Client: What chemical problem does this site on the bacterial copper-exporting P-type ATPase A pose for an antibody?

Consultant: It is a mostly helical surface where basic side chains, acidic side chains and small nonpolar patches lie close together. A binder has to accommodate both charges while getting near enough to pack. Every structure and binding effect here is computed, not measured.

Client: The target sequence is: MLKLKVEGMTCNHCVMAVKKALSRGPGVERAEVSLERGEALVEGNADPKALIQAVEAEGYRAEVLA

My starting antibody Fv is: VH: QVQLQQSGAELAKPGASVNLSCKASGYTFTSYNMHWVKQRPGQGLEWIGYIYPGSGYTSYNQQFKDKATLTADKSSSTAYMQLSRLTYEDSSVYYCAREKSASEPDEEDGRVWGTGTTVTVSS VL: DVLMTQIPLSLPVSLGDQASISCRSSQNLLSDDGINFLEWYLQKPGQSPKLLIYKGSNRASGVPDRFSGSGSGTDFTLKISRVEAEDLGVYYCFQDWHLPDTFGSGTKLEIK

Backbone model:
Amino acid sequence: MLKLKVEGMTCNHCVMAVKKALSRGPGVERAEVSLERGEALVEGNADPKALIQAVEAEGYRAEVLA
Amino acid sequence: QVQLQQSGAELAKPGASVNLSCKASGYTFTSYNMHWVKQRPGQGLEWIGYIYPGSGYTSYNQQFKDKATLTADKSSSTAYMQLSRLTYEDSSVYYCAREKSASEPDEEDGRVWGTGTTVTVSS
Amino acid sequence: DVLMTQIPLSLPVSLGDQASISCRSSQNLLSDDGINFLEWYLQKPGQSPKLLIYKGSNRASGVPDRFSGSGSGTDFTLKISRVEAEDLGVYYCFQDWHLPDTFGSGTKLEIK
């Protein structure tokens, strides 16, 4: 389980865009996004760098949380 | 007003390469994904991939991974698609299409499409 | 790849008729959040595609209310209540939930 902090999400449309981007990533089985927490949880065997780039391609900032 | 101006028709020989351009205006070029779509004469539409000009991130349809290369020039607000090792089956109209940014108010007008560039491969 | 199957492939009509176009996907397009990632496009001769319906059932800006989309998951329908001459062309369904993004095979709406 990989946890990301996602900055810039301000509405349900933002959550949907981030969830779509993460869910389409190679090795991702499931993605959950919390608007309130500004966080995403990713299940599967995915490269964290690729996930960050995919989120940033939607116009948000992302980083891995330890 | 958002516009995507695509380059003019291309005539090429088998084995050559062509570079198609899509010049964007009326919005912040680096903030939106740019998609590319192929349409062979009298046939349906095929998604090629997209580029995010802000970072250069690309995502390709596996069918096109060895055929198409997507790039973007931030200074000219222009997206490019290079098609390599052309065959007669690459003869098509190619569209660029800007995806709506998720960070803007949701008007859901869908993608903004360019006018298409016709590529003809003949000997 | 998600296969998008449209029926019929050709739909001859008279002006004023009701038209109905079916799209089936080989995989579920409904997200956990209840969003259908299914769009409908019209492509008129010599033009680029134009969005008609997004998220399965929402009309895009400027699209007349005679166009309606319905369905969920794997089965979707586009209806035109009273066909006008400007509605002629090829209709495509499109999904962008599963990579790669895929279009349906198209339905040509034409005059009898």

Consultant: I use H: for heavy-chain residues, L: for light-chain residues and no prefix for the target, numbering sequentially along each chain. Each mutant is compared with the baseline, the best design so far. That begins as your Fv, which has no reliably predicted binding position.

Client: Is H:S103D/L:I35E/L:F37L likely to make the binder stickier?

Consultant: No, likely less sticky. These swaps add acids to CDR-H3 and CDR-L1 and remove an aromatic ring from CDR-L1. Neither design docks convincingly, so I cannot assign the loss to a contact or a single swap.

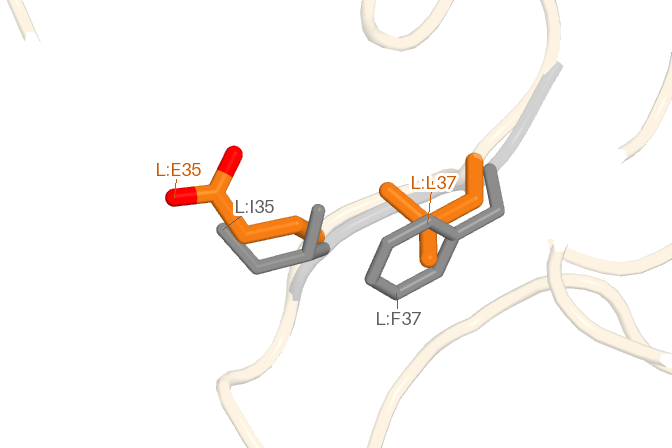
L:F37L and L:I35E, with no target residue near enough to draw; in close-ups, old side chains are gray, new ones orange and target residues blue. Dashes in these pictures mark polar contacts in a single prediction; a bond that most other predictions lack is treated as absent in the text.

Client: Would L:W97E count as affinity-maturing?

Consultant: No, it erodes predicted affinity. A large aromatic in CDR-L3 becomes a flexible acid, but without a dependable pose the cause stays open.

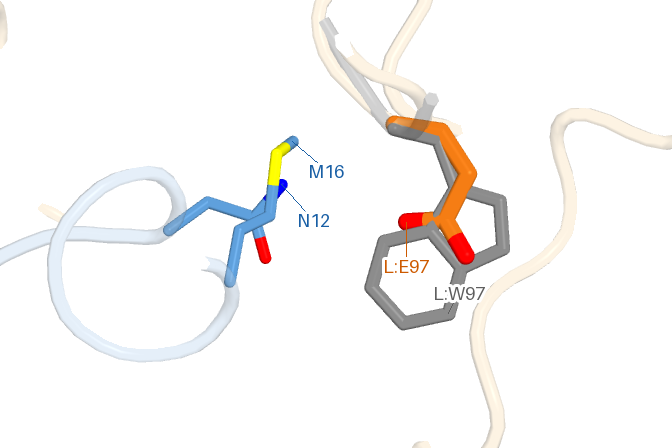
L:W97E with Asn12 and Met16, the old binder overlaid on the new pose.

Client: Does H:N33T/H:Y52H/L:L99V damage the interface?

Consultant: Yes, binding likely suffers. CDR-H1 trades an amide for a branched alcohol, while CDR-H2 and CDR-L3 each get a smaller side chain. The placement remains too uncertain to say which matters.

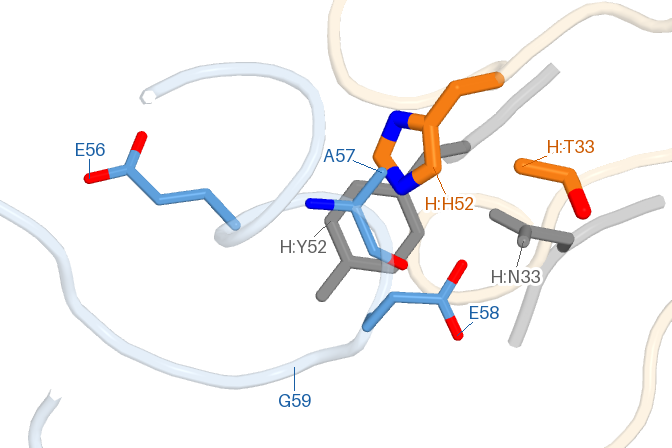
H:Y52H and H:N33T with Glu56, Ala57, Glu58 and Gly59.

Client: For my report, what is the expected effect of L:L99Y?

Consultant: It is expected to diminish binding. Tyrosine brings a rigid ring and a hydroxyl to CDR-L3, though there are no trustworthy contacts to explain the drop.

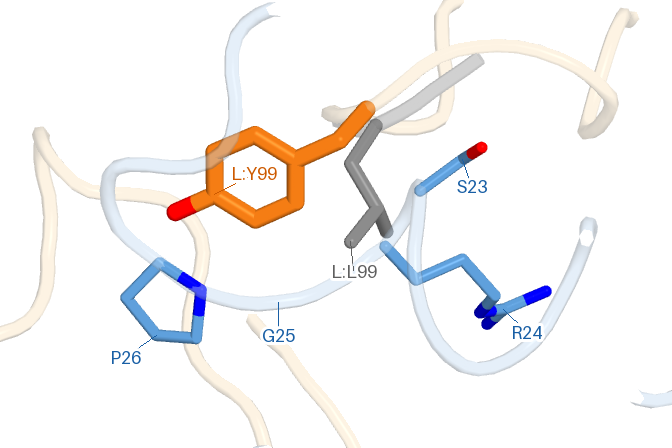
L:L99Y with Ser23, Arg24, Gly25 and Pro26, the old binder overlaid on the new pose.

Client: Will the target be bound less tightly after L:D33R?

Consultant: Yes, less tightly, by prediction. This reverses a charge in CDR-L1. The loop may prefer an acid, but that is an inference without a settled pose behind it.

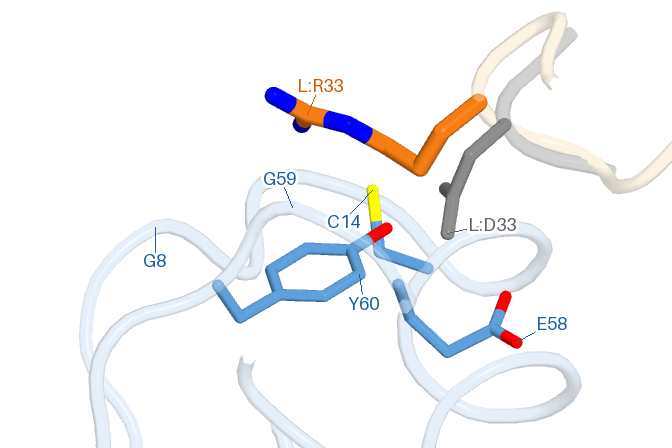
L:D33R with Cys14, Glu58 and Tyr60, the old binder overlaid on the new pose.

Client: Would H:Y57R be a stronger or a weaker candidate?

Consultant: Weaker, the prediction suggests. CDR-H2 gives up a flat aromatic surface for a long, positive side chain, and the docking stays unresolved.

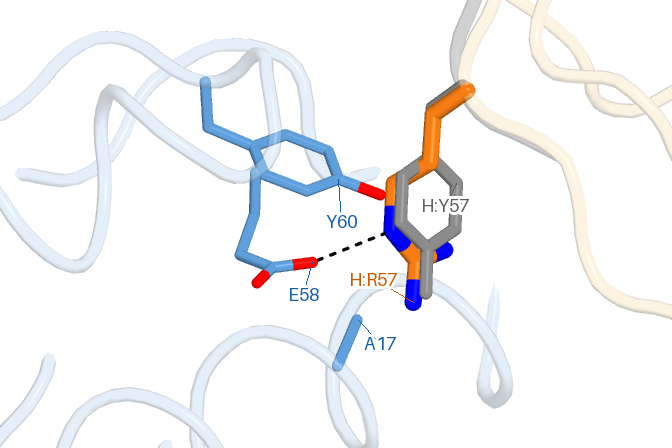
H:Y57R with Ala17, Glu58 and Tyr60, the old binder overlaid on the new pose.

Client: Is H:Y52F/H:S103P/L:W97D likely to add stickiness?

Consultant: No, it is likely less sticky. CDR-H2 loses a hydroxyl, CDR-L3 gains an acid, and proline restricts CDR-H3 while removing a backbone hydrogen-bond donor. No credible pose separates these effects.

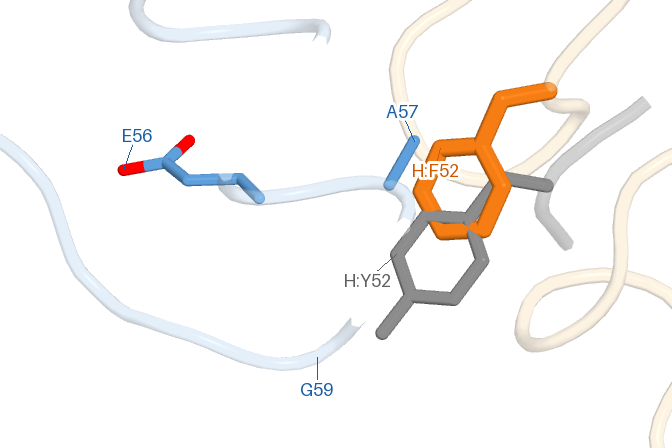
H:Y52F with Glu56, Ala57 and Gly59.

Client: Would H:A102V/L:D32N/L:D33Y mature affinity?

Consultant: No, computed affinity falls. The mutant adds bulk to CDR-H3 and removes two negative charges from CDR-L1. Either could matter, but its position on the target is still undetermined.

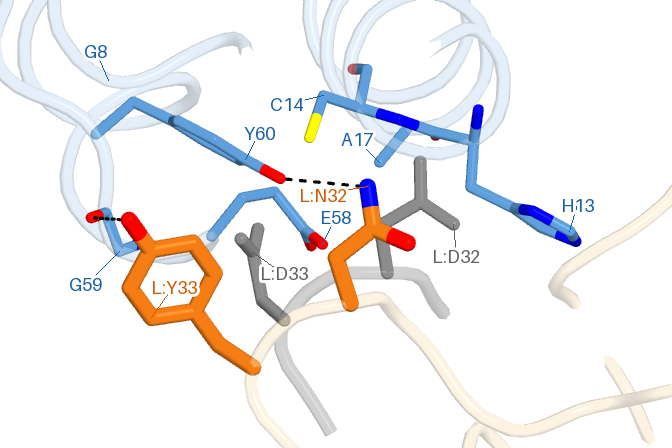
L:D33Y and L:D32N with His13, Cys14, Glu58 and Tyr60, the old binder overlaid on the new pose.

Client: Does H:Y57F harm the interface?

Consultant: No, binding likely holds, so the baseline stays. There is no firm pose, but since phenylalanine is tolerated and arginine is not, the ring may matter more than the hydroxyl at this CDR-H2 position.

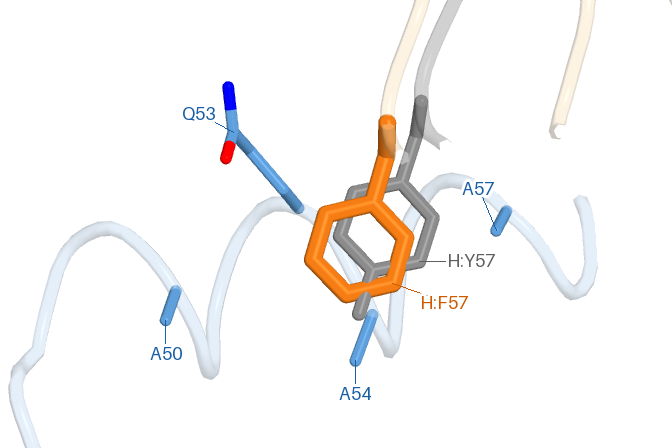
H:Y57F with Ala50, Gln53, Ala54 and Ala57.

Client: What should I expect from L:L99F?

Consultant: It is expected to weaken binding, again without a reliable pose. Both aromatics do worse than leucine here, which points to ring shape or bulk rather than tyrosine's hydroxyl.

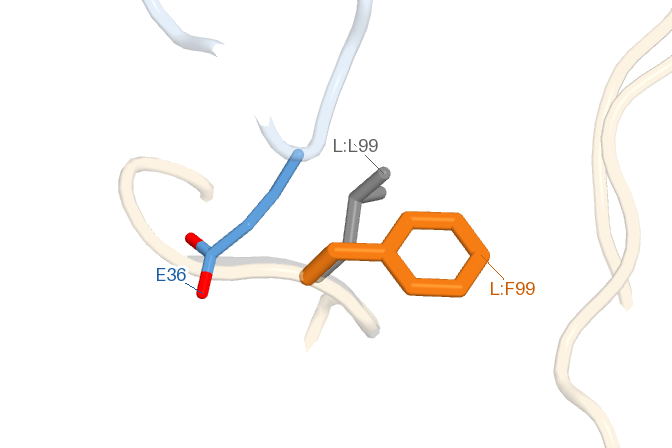
L:L99F with Glu36, the old binder overlaid on the new pose.

Client: Will the target be held less tightly after H:S101R?

Consultant: No, more tightly in the prediction, and this becomes the baseline. The binder now has a credible pose, with H:Arg101 in CDR-H3 grazing Glu58 and Gly59. A long, positive side chain plausibly suits this acidic stretch, although no salt bridge to it appears.

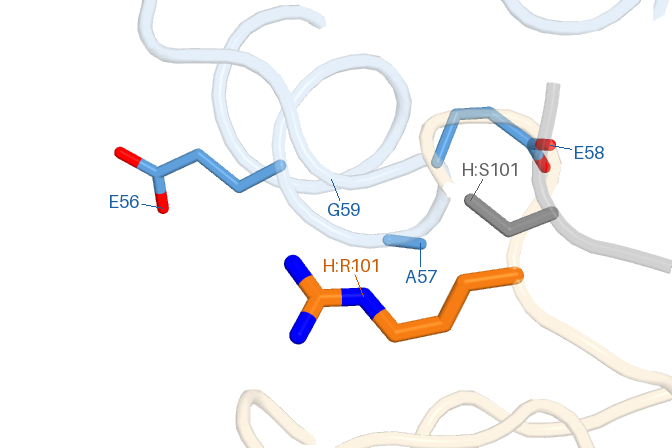
H:S101R with Glu56, Ala57, Glu58 and Gly59.

Client: Is L:H98F a stronger or a weaker candidate?

Consultant: Neither; it seems equivalent in the model and is not kept. Both rings only brush Arg24 from CDR-L3. Elsewhere, H:Ser55 gains a hydrogen bond to Gln53, H:Tyr57 moves from Gln53 and Ala54 to Pro26, and H:Glu99 approaches the like-charged Glu58. These shifts may cancel out.

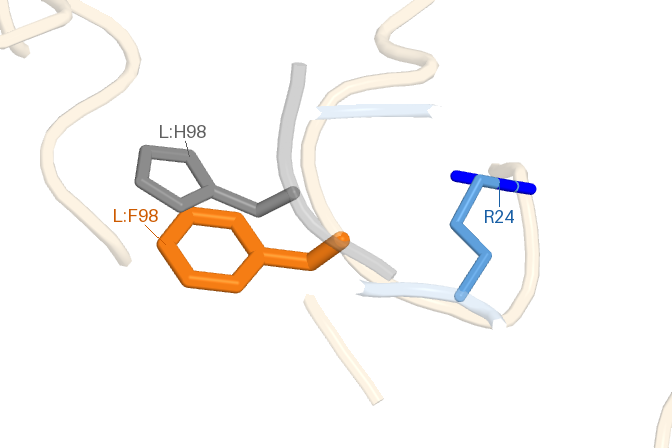
L:H98F with Arg24.

Client: Is H:K100T likely to make it stickier?

Consultant: No, likely unchanged, so lysine stays. Neither side chain at this CDR-H3 position keeps hold of the target. H:Ala102 gains a backbone hydrogen bond to Glu58 and packing on Tyr60, perhaps offset by H:Glu99 nearing Glu58 and H:Tyr57 leaving Ala54.

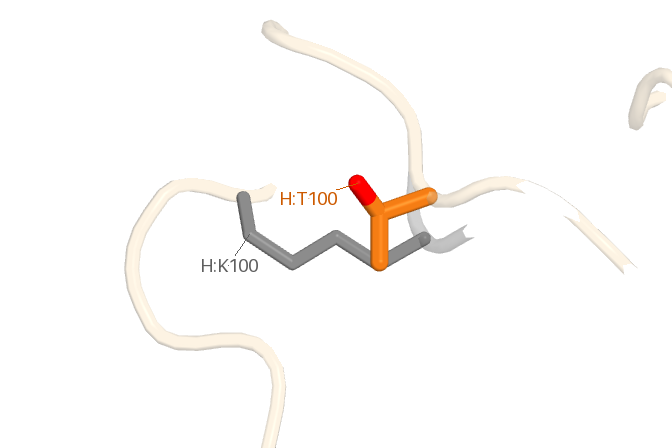
H:K100T, with no target residue near enough to draw.

Client: Would H:E104D be an affinity-maturing change?

Consultant: Yes, it matures predicted affinity and joins H:S101R in the baseline. Neither acid makes a lasting target contact, so shortening it by one carbon may act through the shape of CDR-H3. H:Arg101 now packs on Ala57, and H:Ser55 hydrogen-bonds to Gln53. However, H:Tyr57 leaves Ala54, L:Asp96 loses a backbone hydrogen bond to Lys20, and H:Glu99 nears Glu58, so contacts only partly explain the gain.

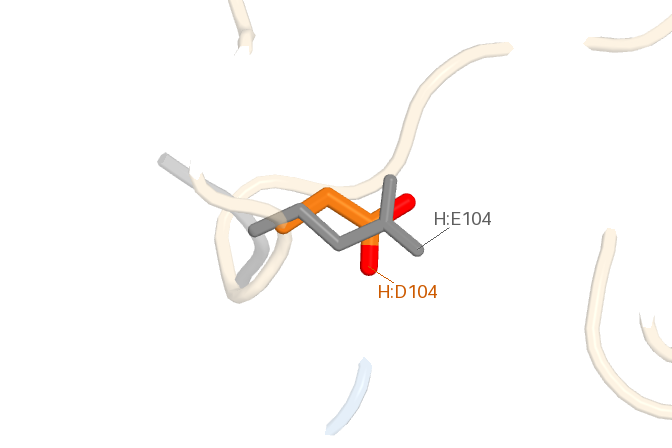
H:E104D, with no target residue near enough to draw.

Client: Does H:Y52D/H:A102Y/L:D96Q damage the interface?

Consultant: Yes, binding likely suffers badly, and the mutant has no dependable pose. In the baseline, H:Tyr52 packs on Glu56 and Ala57. H:Ala102 lies against Glu58 and Tyr60, with backbone hydrogen bonds to Glu58. L:Asp96 forms a salt bridge with Lys20 and a backbone hydrogen bond to Arg24.

The swaps could put an acid beside Glu56, crowd a snug backbone contact and neutralize the salt bridge. Their shares of the loss cannot be separated.

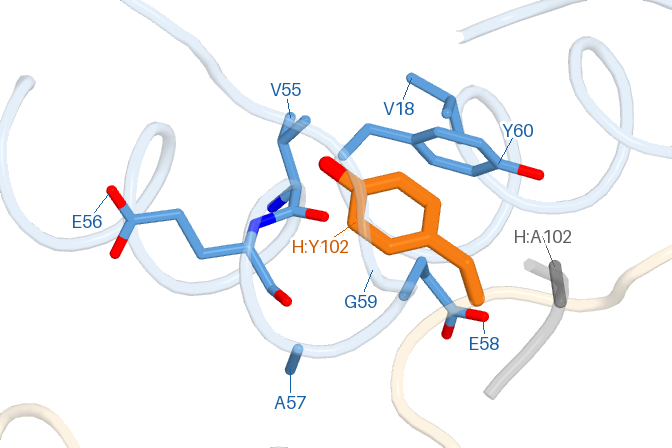
H:A102Y with Val18, Glu58 and Tyr60, the mutant overlaid on the earlier pose.

Client: What is the expected effect of H:A102L alone?

Consultant: It is expected to reduce binding. Alanine's hydrogen bonds to Glu58 and packing on Glu58 and Tyr60 give way to leucine packing on Met16, Ala17 and Lys20. H:Ser103 picks up Cys14 and Tyr60, and H:Tyr52 bonds to the Glu56 backbone, but H:Ser55 loses Gln53 and H:Arg101 loses Ala57. I infer that a larger side chain cannot fit where the two backbones meet, so the loop shifts.

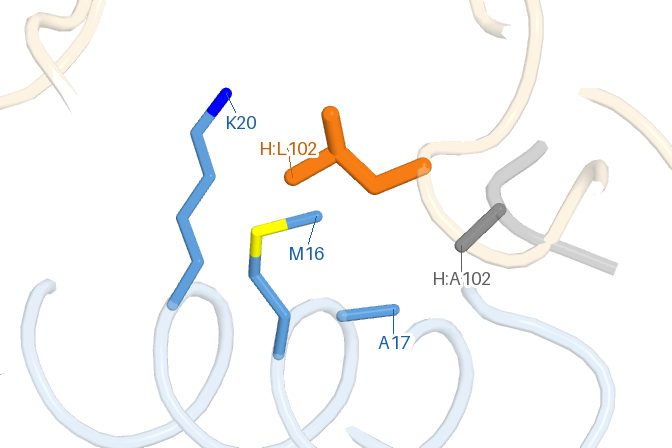
H:A102L with Met16, Ala17 and Lys20, the old binder overlaid on the new pose.

Client: Will the target be bound less tightly after H:N33I/H:D109E/L:W97S?

Consultant: No, it is predicted to be bound far more tightly, and all three swaps are kept. In CDR-H1, H:Ile33 packs on Ala57, which asparagine only skimmed; a nonpolar branch suits that methyl group. Position 109 in CDR-H3 has no stable target contact with either acid. In CDR-L3, tryptophan's packing on Lys20 is replaced by serine's light touch on Arg24.

H:Tyr50 takes over from H:Ser55 in bonding to and packing on Gln53. H:Glu99 leaves Glu58, though H:Lys100 approaches the like-charged Lys20. No one swap can take the credit.

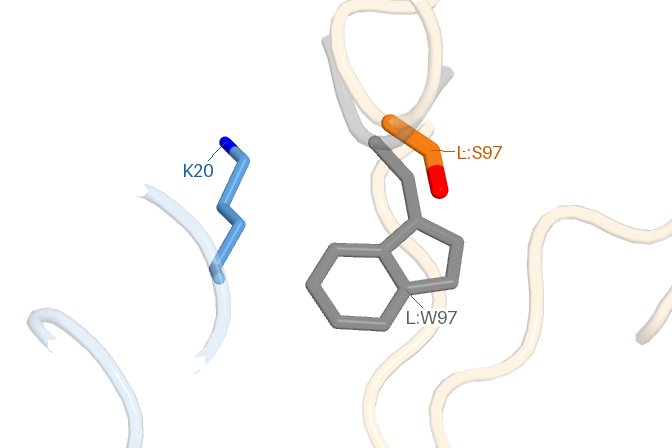
L:W97S with Lys20.

Client: Which design is best overall?

Consultant: That last mutant, which carries H:N33I/H:S101R/H:E104D/H:D109E/L:W97S. It has a confidently modelled interface and far better predicted binding than the start.

Its sequence is: VH: QVQLQQSGAELAKPGASVNLSCKASGYTFTSYIMHWVKQRPGQGLEWIGYIYPGSGYTSYNQQFKDKATLTADKSSSTAYMQLSRLTYEDSSVYYCAREKRASDPDEEEGRVWGTGTTVTVSS VL: DVLMTQIPLSLPVSLGDQASISCRSSQNLLSDDGINFLEWYLQKPGQSPKLLIYKGSNRASGVPDRFSGSGSGTDFTLKISRVEAEDLGVYYCFQDSHLPDTFGSGTKLEIK

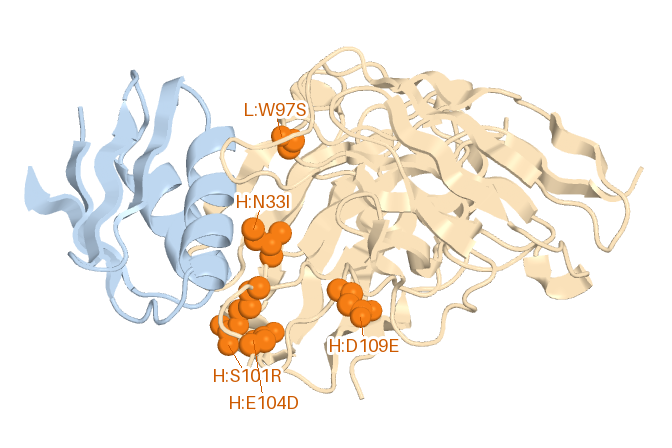
The whole final complex, with the target pale blue, the binder pale orange and side chains that differ from the start as orange spheres.

Client: So what does this target want from a binder?

Consultant: The predictions favor a CDR-H3 that lies close along Glu58, Gly59 and Tyr60. Small H:Ala102 and H:Ser103 pair backbone to backbone with Glu58, while the long H:Arg101 packs alongside. The shorter acid is preferred at H:104, and H:Glu107 hydrogen-bonds to His13.

The helix from Ala50 to Ala57 is met by nonpolar and aromatic side chains: H:Ile33, H:Tyr50, H:Tyr52 and H:Tyr57. The basic face is met by light-chain acids, with L:Asp33 bridging to Lys19, L:Asp96 to Lys20 and L:Asp101 to Arg24. Around them, L:Ile35 packs on Met16, L:Phe37 on Lys20 and L:Leu99 on Arg24. Many of these roles rest on the final model rather than on single swaps.

The predictions argue against bulk at H:102. They also disfavor aromatics at L:99, glutamate at L:97 and arginine at L:33 or H:57, although those results come from designs without a settled pose. Like charges remain close at H:Lys100 with Lys20, H:Arg111 with Arg24 and L:Asp32 with Glu32, and whether relieving them would help this design is unknown.